The target was a xylanase inhibitor C-terminal domain-containing protein from Brassicaceae.

Target sequence: MASLSPSSHGLKILGYEIGRVMIEGVLICSTNGTANPVSNATVFLTCGGSTISLAEAVTDLYGAFTIVLNIIQTLLFDPSFCGIGTNLPNGGCGVEFPDDVVYAPLSLVGIGRTNNIFTAFYRAGPFS

Starting minibinder sequence: MKFKSVDEIQDYYDKKFLEDVEKRGKKKGLPPSLWKDDEEAKMREKYRKAFKKVLKKWLKENQ

In silico complex, binder last:
Amino acid sequence: MASLSPSSHGLKILGYEIGRVMIEGVLICSTNGTANPVSNATVFLTCGGSTISLAEAVTDLYGAFTIVLNIIQTLLFDPSFCGIGTNLPNGGCGVEFPDDVVYAPLSLVGIGRTNNIFTAFYRAGPFS
Amino acid sequence: MKFKSVDEIQDYYDKKFLEDVEKRGKKKGLPPSLWKDDEEAKMREKYRKAFKKVLKKWLKENQ
Repeated sequence: MASLSPSSHGLKILGYEIGRVMIEGVLICSTNGTANPVSNATVFLTCGGSTISLAEAVTDLYGAFTIVLNIIQTLLFDPSFCGIGTNLPNGGCGVEFPDDVVYAPLSLVGIGRTNNIFTAFYRAGPFS
Repeated sequence: MKFKSVDEIQDYYDKKFLEDVEKRGKKKGLPPSLWKDDEEAKMREKYRKAFKKVLKKWLKENQ
């Protein structure tokens, strides 16, 4: 158990202290002008260059996924240094991803407030 | 009517969700901090379900 974390308030966005993070996205492959959802794919939230994944989710039939960070994960979250990655079997999403690895940055959708605790809503995308 | 992309569908429903949260707070005369925890989550789930219905239809139309 690493106990060297400062006891600061963690993530602040636009002056709000964020206590919960929700990340949503849709993984779609375009081939020959056809939009194909990538279902049943595991996506990873990774932060920092050498850190392990902070959280995971699996895409549904429509390629959609949701990650909700608990309070500890929210303290470790850095929107400027985190993104969603996935390993695509067969390089099956877009011809430009020969390594089977795709990545999406996070964009702030908005901030909702509950009892002075703010939830930050992020959208993952675009994947490249 | 018609969305041009999945991103546009996501934008629409994300904005609707946030607008609804603000409207409900104003109408109640209470900040969201006095709402039950389930209330915001239920609202988000409602818009997620609506988004998925439109996404399914859009994918079918775009084969």

All structures were computed, and every verdict on binding was a prediction drawn from a modelled interface, not a measurement.

## Round 1: Position 59

The replacement Leu59→Lys, late in the binder's second helix, was expected to give a weaker binder. Leu59 had rested against target Pro37 and Tyr62, whereas the variant could not be placed reliably. A charged amine probably suited these rings less well than a hydrocarbon side chain. The starting sequence remained the working design.

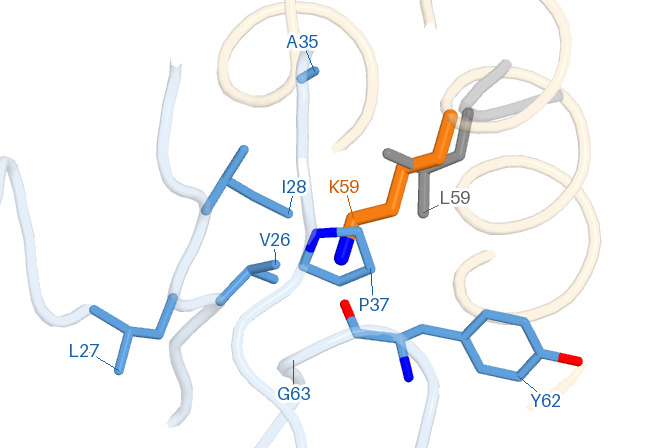
Leu59→Lys overlaid on the earlier pose, with the old side chain gray, the new one orange and target residues, including Pro37 and Tyr62, blue. Only one of the repeated predictions is pictured each time, with dashes for its possible hydrogen bonds; the text follows the consensus of the predictions, so the two can differ.

## Round 2: Positions 48 and 55

With Arg48→Leu and Leu55→Ile in the second helix, the modelled interface deteriorated, and both were discarded. Arg48 had formed a salt bridge with target Glu24, and Leu55 had lain against target Val26 and Tyr62. No dependable pose emerged, and either the lost charge or the altered branching could have been responsible.

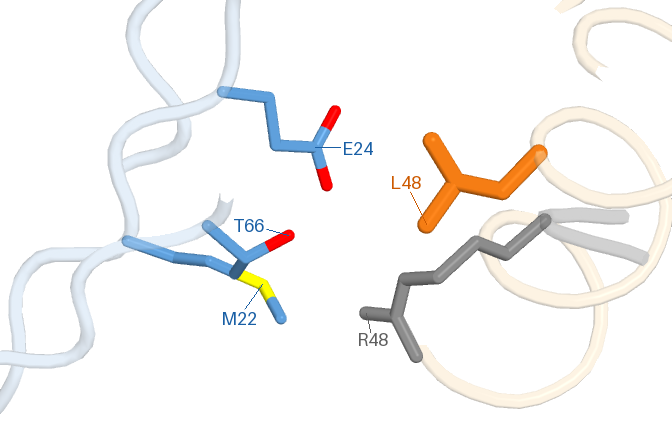
Arg48→Leu beside target Met22, Glu24 and Thr66.

## Round 3: Positions 10, 17 and 44

Gln10→Asp and Phe17→Leu in the first helix, with Arg44→Val in the second, gave a predicted weaker binder and were dropped. On the target, Gln10 had met Arg123, Phe17 had met Phe121, and Arg44 had leaned on Met22 while pairing with Glu24. The smaller side chains may have lacked the reach, but the variant's position was too uncertain to tell.

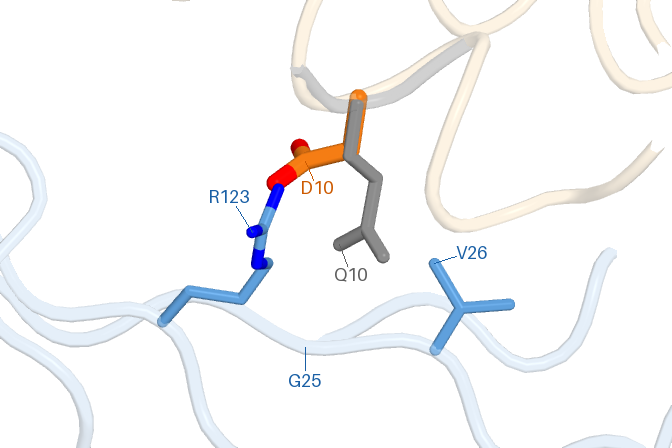
Gln10→Asp overlaid on the earlier pose, near target Val26 and Arg123.

## Round 4: Position 17

Phe17→Tyr, alone in the first helix, improved the modelled interface and entered the working design. The ring's main partner changed from target Phe121 to Val109. The added hydroxyl may have favored a different seating on the target's strands, though no hydrogen bond appeared to explain the gain.

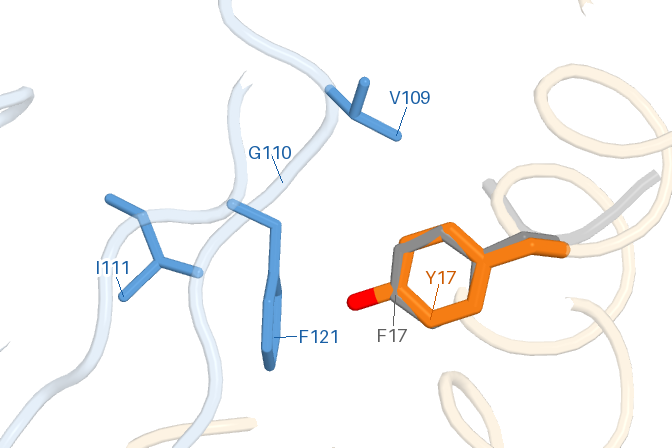
Phe17→Tyr near target Val109 and Phe121, with the old binder overlaid on the new pose.

## Round 5: Positions 40, 55 and 59

A variant carrying Glu40→Gln, Leu55→Val and Leu59→Tyr along the second helix was expected to be a weaker binder and was set aside. Glu40 had contacted target Gly112, Leu55 target Val26, and Leu59 target Pro37 and Tyr62. As in the earlier rounds that altered these leucines, no convincing complex formed, hinting that their shape mattered, although neither was tested alone here.

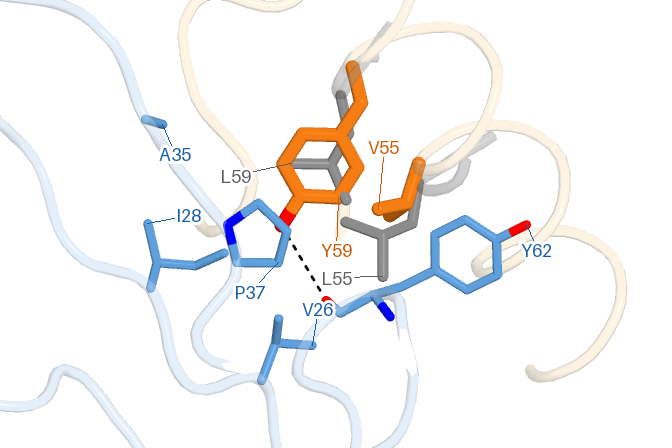
Leu59→Tyr and Leu55→Val with target Val26, Pro37 and Tyr62.

## Round 6: Position 58

Trp58→Tyr, near the end of the second helix, left the modelled interface about the same. Tryptophan had packed against target Ala35, which the smaller ring only grazed. Close packing there seemed to contribute little, and the working design kept Trp58.

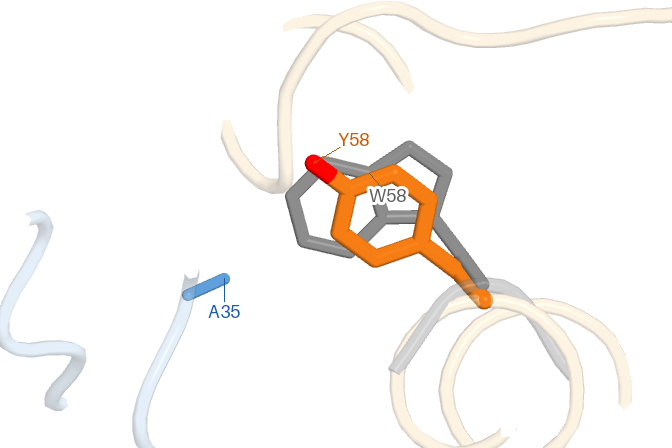
Trp58→Tyr beside target Ala35.

## Round 7: Positions 41 and 44

After Ala41→Ser and Arg44→Tyr, early in the second helix, the modelled interface improved, and both were retained. Ala41 had only skimmed the target strand from Gly112 to Thr114, whereas Ser41 hydrogen-bonded to Thr114 and the backbone of Arg113. Tyr44 took over arginine's contact with target Phe121, setting ring against ring. Either replacement might have supplied the benefit.

Contacts in the binder's loop also shifted. Lys36 settled against target Tyr16 and Phe118 and hydrogen-bonded to the Ile111 backbone, while Ser33 left target Tyr16, and Trp35 and Asp37 lost their bonds to target Arg113.

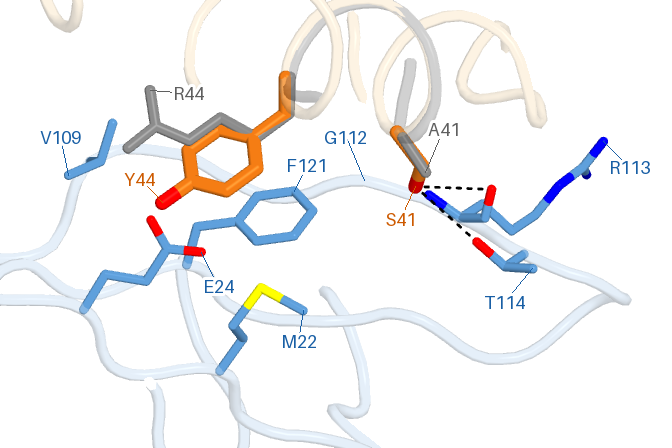
Arg44→Tyr and Ala41→Ser with target Arg113, Thr114 and Phe121.

## Round 8: Positions 36 and 52

Pairing Lys36→Phe in the loop with Lys52→Arg in the second helix was expected to make a far weaker binder, so the working design stood. Lys36 had engaged target Tyr16, Phe118, Ile111 and Arg113, while Lys52 had formed a salt bridge with target Asp60 and lain along Tyr62. Without a trustworthy pose, the loss could not be traced to either replacement.

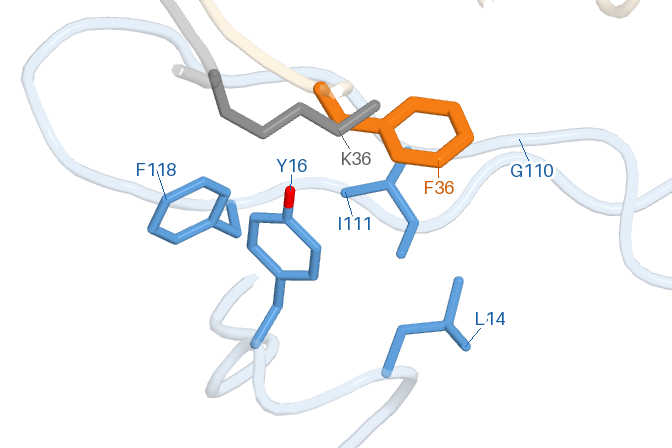
Lys36→Phe near target Tyr16, Ile111 and Phe118.

## Round 9: Positions 18, 40 and 45

Leu18→Ala in the first helix, with Glu40→Ser and Glu45→Gln in the second, yielded a predicted stronger binder that became the working design. Position 18 gave up a faint contact with target Val109, position 40 still brushed target Ile111 and Gly112, and position 45 still brushed target Met22. These marginal contacts did not explain the gain.

The effect may have been indirect. Binder Tyr44 gained a hydrogen bond to target Glu24, Asp38 bonded backbone to backbone with target Arg113, and Ser33 returned to target Tyr16. In exchange, binder Asp11 lost its salt bridge to target Arg123, and Lys36 lost its packing.

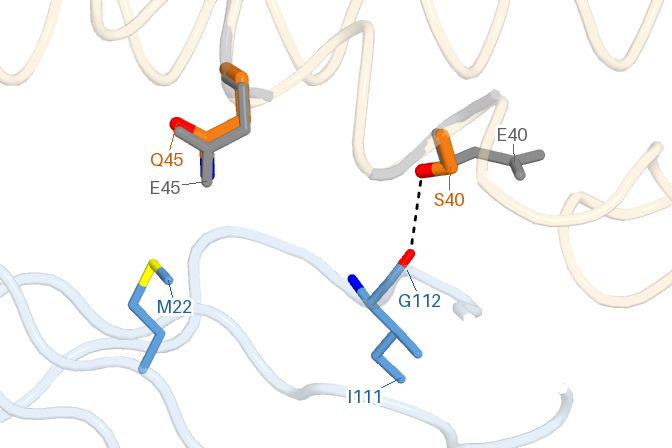
Glu40→Ser and Glu45→Gln with target Met22, Ile111 and Gly112.

## Round 10: Positions 17, 44 and 55

When Tyr17→Asn, Tyr44→Glu and Leu55→Lys were made across the helices, the modelled interface deteriorated sharply, and none was kept. Tyr17 had lightly touched the target around Val109, Tyr44 had engaged target Glu24 and Phe121, and Leu55 had covered target Val26. The variant found no reliable placement, plausibly because it offered polar groups to nonpolar patches and brought a negative charge near Glu24.

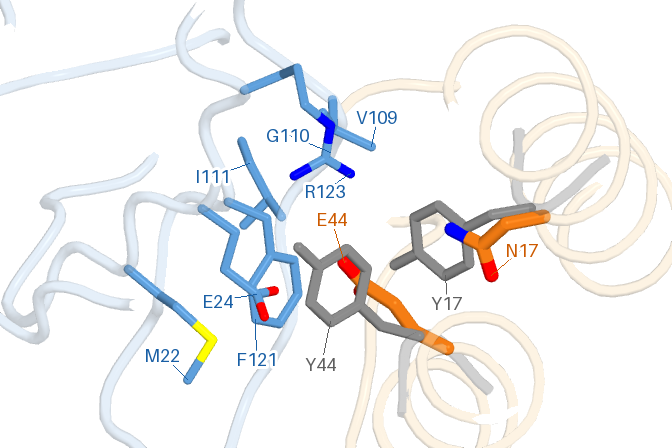
Tyr44→Glu and Tyr17→Asn overlaid on the earlier pose, near target Glu24, Val109 and Phe121.

## Round 11: Position 58 again

Trp58→Tyr, repeated on the newer working design, made no appreciable difference to predicted binding and was not adopted. Contact with target Ala35 thinned again. Elsewhere, binder Lys36 replaced Ser33 against target Tyr16, Asp37 gained a backbone hydrogen bond with target Arg113, and Leu55 reached target Tyr62, with no evident net benefit.

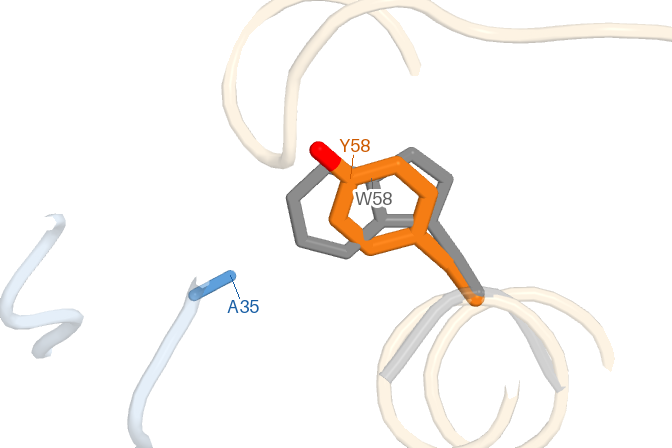
Trp58→Tyr next to target Ala35.

## Round 12: Positions 7, 17 and 36

Asp7→Glu and Tyr17→Phe in the first helix, together with Lys36→Phe in the loop, were expected to give a far stronger binder, and all were carried forward. Lys36 had by then only grazed target Arg113. Phe36 instead nestled against target Tyr16, Gly110 and Ile111, and the backbone of binder residues 34 to 36 hydrogen-bonded to Tyr16. Phe17 packed against target Val109 and Gly110, while Glu7 stayed peripheral.

Binder Asp11 regained its salt bridge to target Arg123, although Ser33's packing, Asp38's backbone bond and Ser41's bond to target Thr114 were lost. An aromatic anchor for the loop was a plausible explanation, but was not isolated. The same replacement had accompanied a large loss in round 8, so its companions or the surrounding sequence evidently mattered.

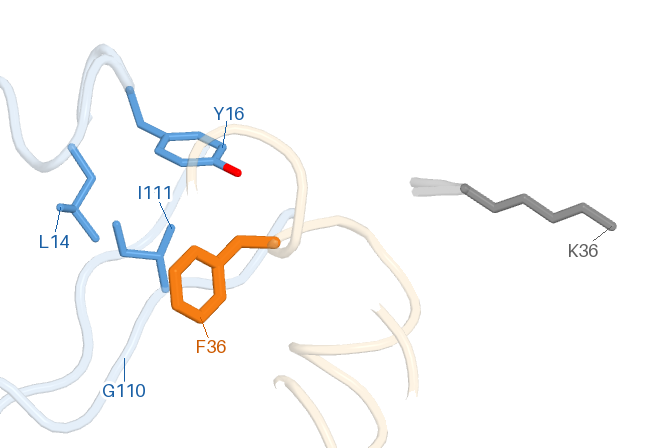
Lys36→Phe near target Tyr16, Gly110 and Ile111, with the old binder overlaid on the new pose.

## Round 13: Positions 35, 44 and 56

With Trp35→Val in the loop and Tyr44→Trp and Lys56→Tyr in the second helix, the modelled interface deteriorated greatly, and the variant was dropped. Trp35 had bonded to target Tyr16 through its backbone, Tyr44 had fitted against target Glu24, Val109 and Phe121, and Lys56 had lain on target Tyr62. Tryptophan may have been too bulky at position 44, but no credible pose was available to confirm this.

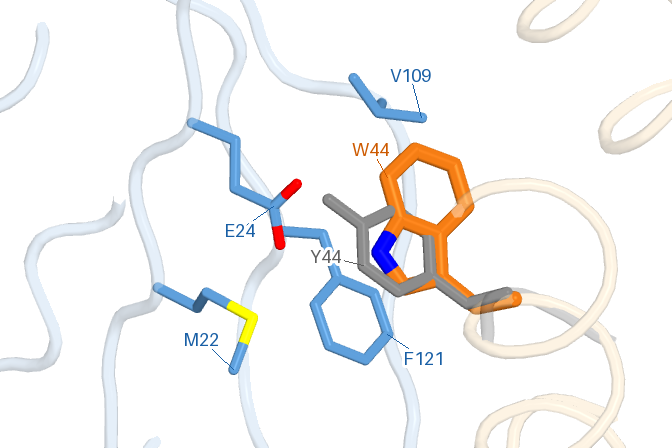
Tyr44→Trp overlaid on the earlier pose, near target Glu24, Val109 and Phe121.

## Round 14: Positions 34, 37 and 59

The loop replacements Leu34→Lys and Asp37→Ala, combined with Leu59→Arg, produced a predicted far weaker binder and were rejected. Leu34 and Asp37 had made backbone hydrogen bonds to target Tyr16 and Arg113, respectively. The variant's placement was unresolved. A positive charge beside target Pro37 and Tyr62 echoed round 1, although a disturbed loop could also have contributed.

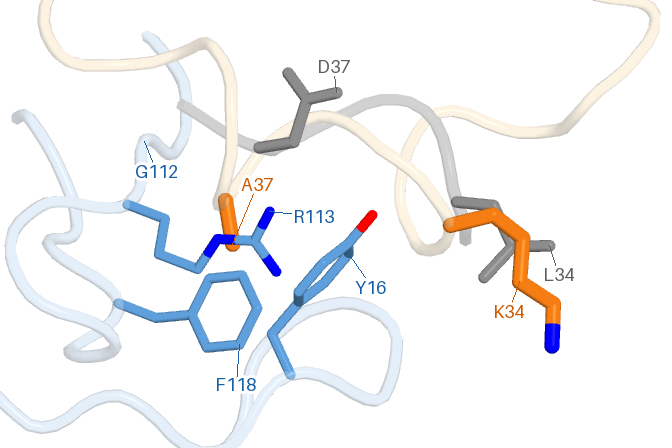
Asp37→Ala and Leu34→Lys overlaid on the earlier pose, near target Tyr16 and Arg113.

## Round 15: Positions 7, 11 and 41

Glu7→Lys and Asp11→Glu in the first helix, with Ser41→Gly in the second, left the modelled interface roughly level and the working design unchanged. Positions 7 and 11 lost steady contact, including the salt bridge to target Arg123, and glycine gave up serine's hydrogen bond to target Arg113. Binder Tyr44 eased off target Glu24, while Arg48 gained a hydrogen bond to target Thr66. The lost interactions appeared dispensable or compensated.

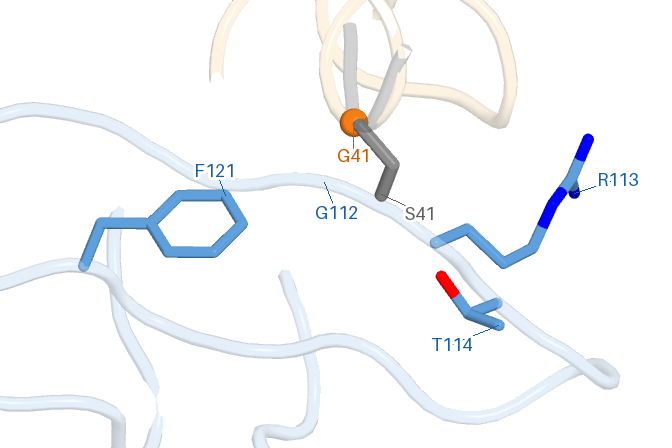
Ser41→Gly with target Gly112, Arg113 and Phe121.

## Round 16: Positions 7, 36 and 44

Glu7→Asp, Phe36→Leu and Tyr44→Arg, spanning both helices and the loop, were expected to make a much weaker binder and were not kept. Asp7 remained marginal, Leu36 met target Tyr16, Ile111 and Phe118 without the backbone bond to Tyr16, and Arg44 paired with target Glu24 while still touching Phe121.

Binder Ser41 regained target Thr114, but Phe17 lost its packing against target Val109, and Asp37 and Ser40 lost hydrogen bonds to the target backbone. The new salt bridge apparently could not make up for the seating associated with the rings.

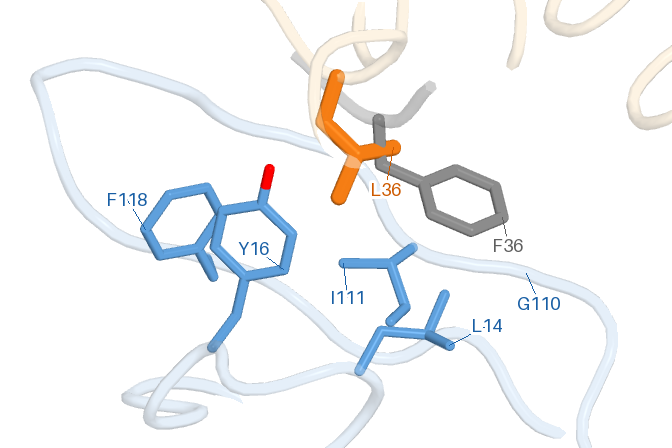
Phe36→Leu with target Tyr16, Ile111 and Phe118.

## Round 17: Position 36

On its own, Phe36→Asp made the modelled interface deteriorate severely, so Phe36 stayed. Aspartate abandoned target Tyr16, Gly110 and Ile111 and merely brushed Arg113 and Thr114. Binder Leu34, Trp35 and Asp37 all lost their backbone hydrogen bonds, although Phe17 gained contact with target Phe121. This isolated replacement suggested that the ring both covered a nonpolar patch and held the neighboring backbone in place.

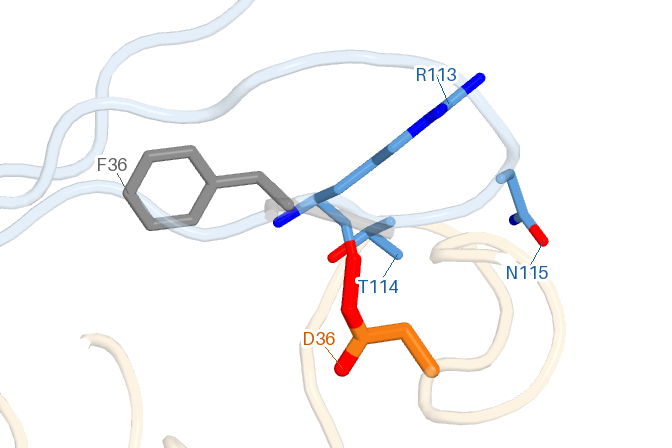
Phe36→Asp near target Arg113, Thr114 and Asn115, with the old binder overlaid on the new pose.

## Round 18: Positions 34, 36 and 56

A variant with Leu34→Ser and Phe36→Leu in the loop and Lys56→Glu in the second helix was predicted to bind far more weakly and was discarded. Leu36 again reached target Tyr16, Ile111 and Phe118, and Glu56 still lay on target Tyr62. However, binder residues 34 to 37 lost their backbone hydrogen bonds. New contacts from binder Phe17, Ser40 and Ser41 apparently did not offset the loosened loop.

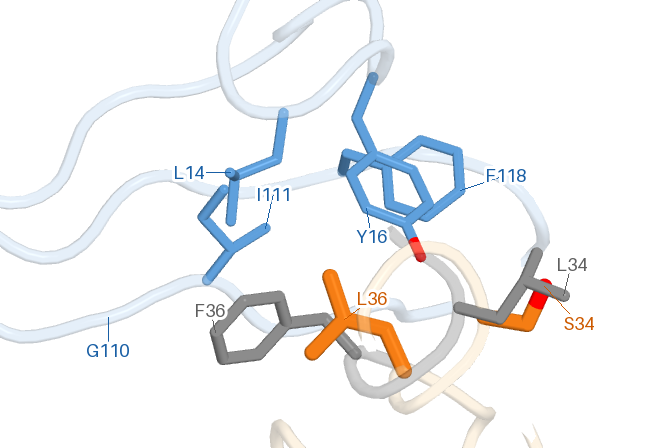
Phe36→Leu and Leu34→Ser with target Tyr16, Ile111 and Phe118.

## Round 19: Positions 38, 41 and 52

After Asp38→Arg, Ser41→Tyr and Lys52→His in the second helix, predicted binding was about the same, and the working design was retained. Tyr41 hydrogen-bonded to target Arg20 and spread over Gly112, Arg113, Thr114 and Phe121. Meanwhile, positions 38 and 52 lost their salt bridges to target Arg113 and Asp60, and binder Tyr44 stopped packing against target Glu24. Gains and losses may have cancelled.

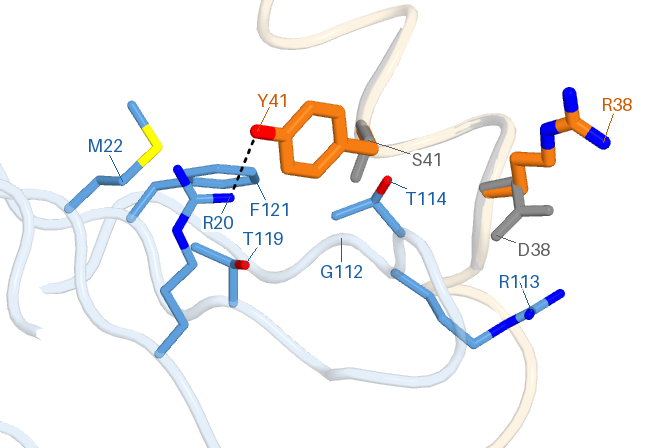
Ser41→Tyr and Asp38→Arg with target Arg20, Arg113, Thr114 and Phe121.

## The final design

The best design overall came from round 12 and was expected to be a far stronger binder than the start, with a confidently modelled interface. It carried Asp7→Glu, Leu18→Ala, Lys36→Phe, Glu40→Ser, Ala41→Ser, Arg44→Tyr and Glu45→Gln.

Final sequence: MKFKSVEEIQDYYDKKFAEDVEKRGKKKGLPPSLWFDDESSKMYQKYRKAFKKVLKKWLKENQ

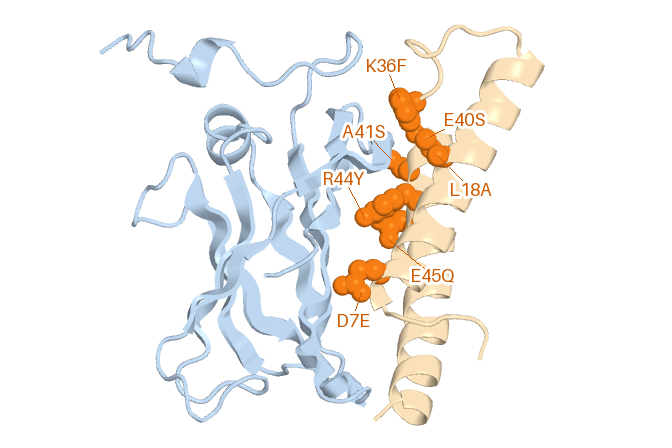
The final complex, with the target pale blue, the binder pale orange and side chains that differ from the start as orange spheres.

## What the predictions favored

The predictions favored phenylalanine at binder position 36, against target Tyr16, Gly110 and Ile111, with the surrounding loop backbone hydrogen-bonded to the target. They also favored Tyr44 over target Val109 and Phe121, an aromatic ring at position 17, and leucines at 55 and 59 against target Val26, Pro37 and Tyr62. The evidence for positions 44 and 55 came only from combined replacements.

Around this packing, binder serines 40 and 41 bonded to the target backbone, and complementary charges met target Glu24, Asp60, Arg113 and Arg123. Several of these polar contacts could be traded at little predicted cost, and position 58 accepted a smaller ring. The clearest things to avoid were aspartate at 36 and lysine at 59. Combinations that put leucine at 36, or replaced Leu34, Tyr44 or Leu55, were also consistently disfavored.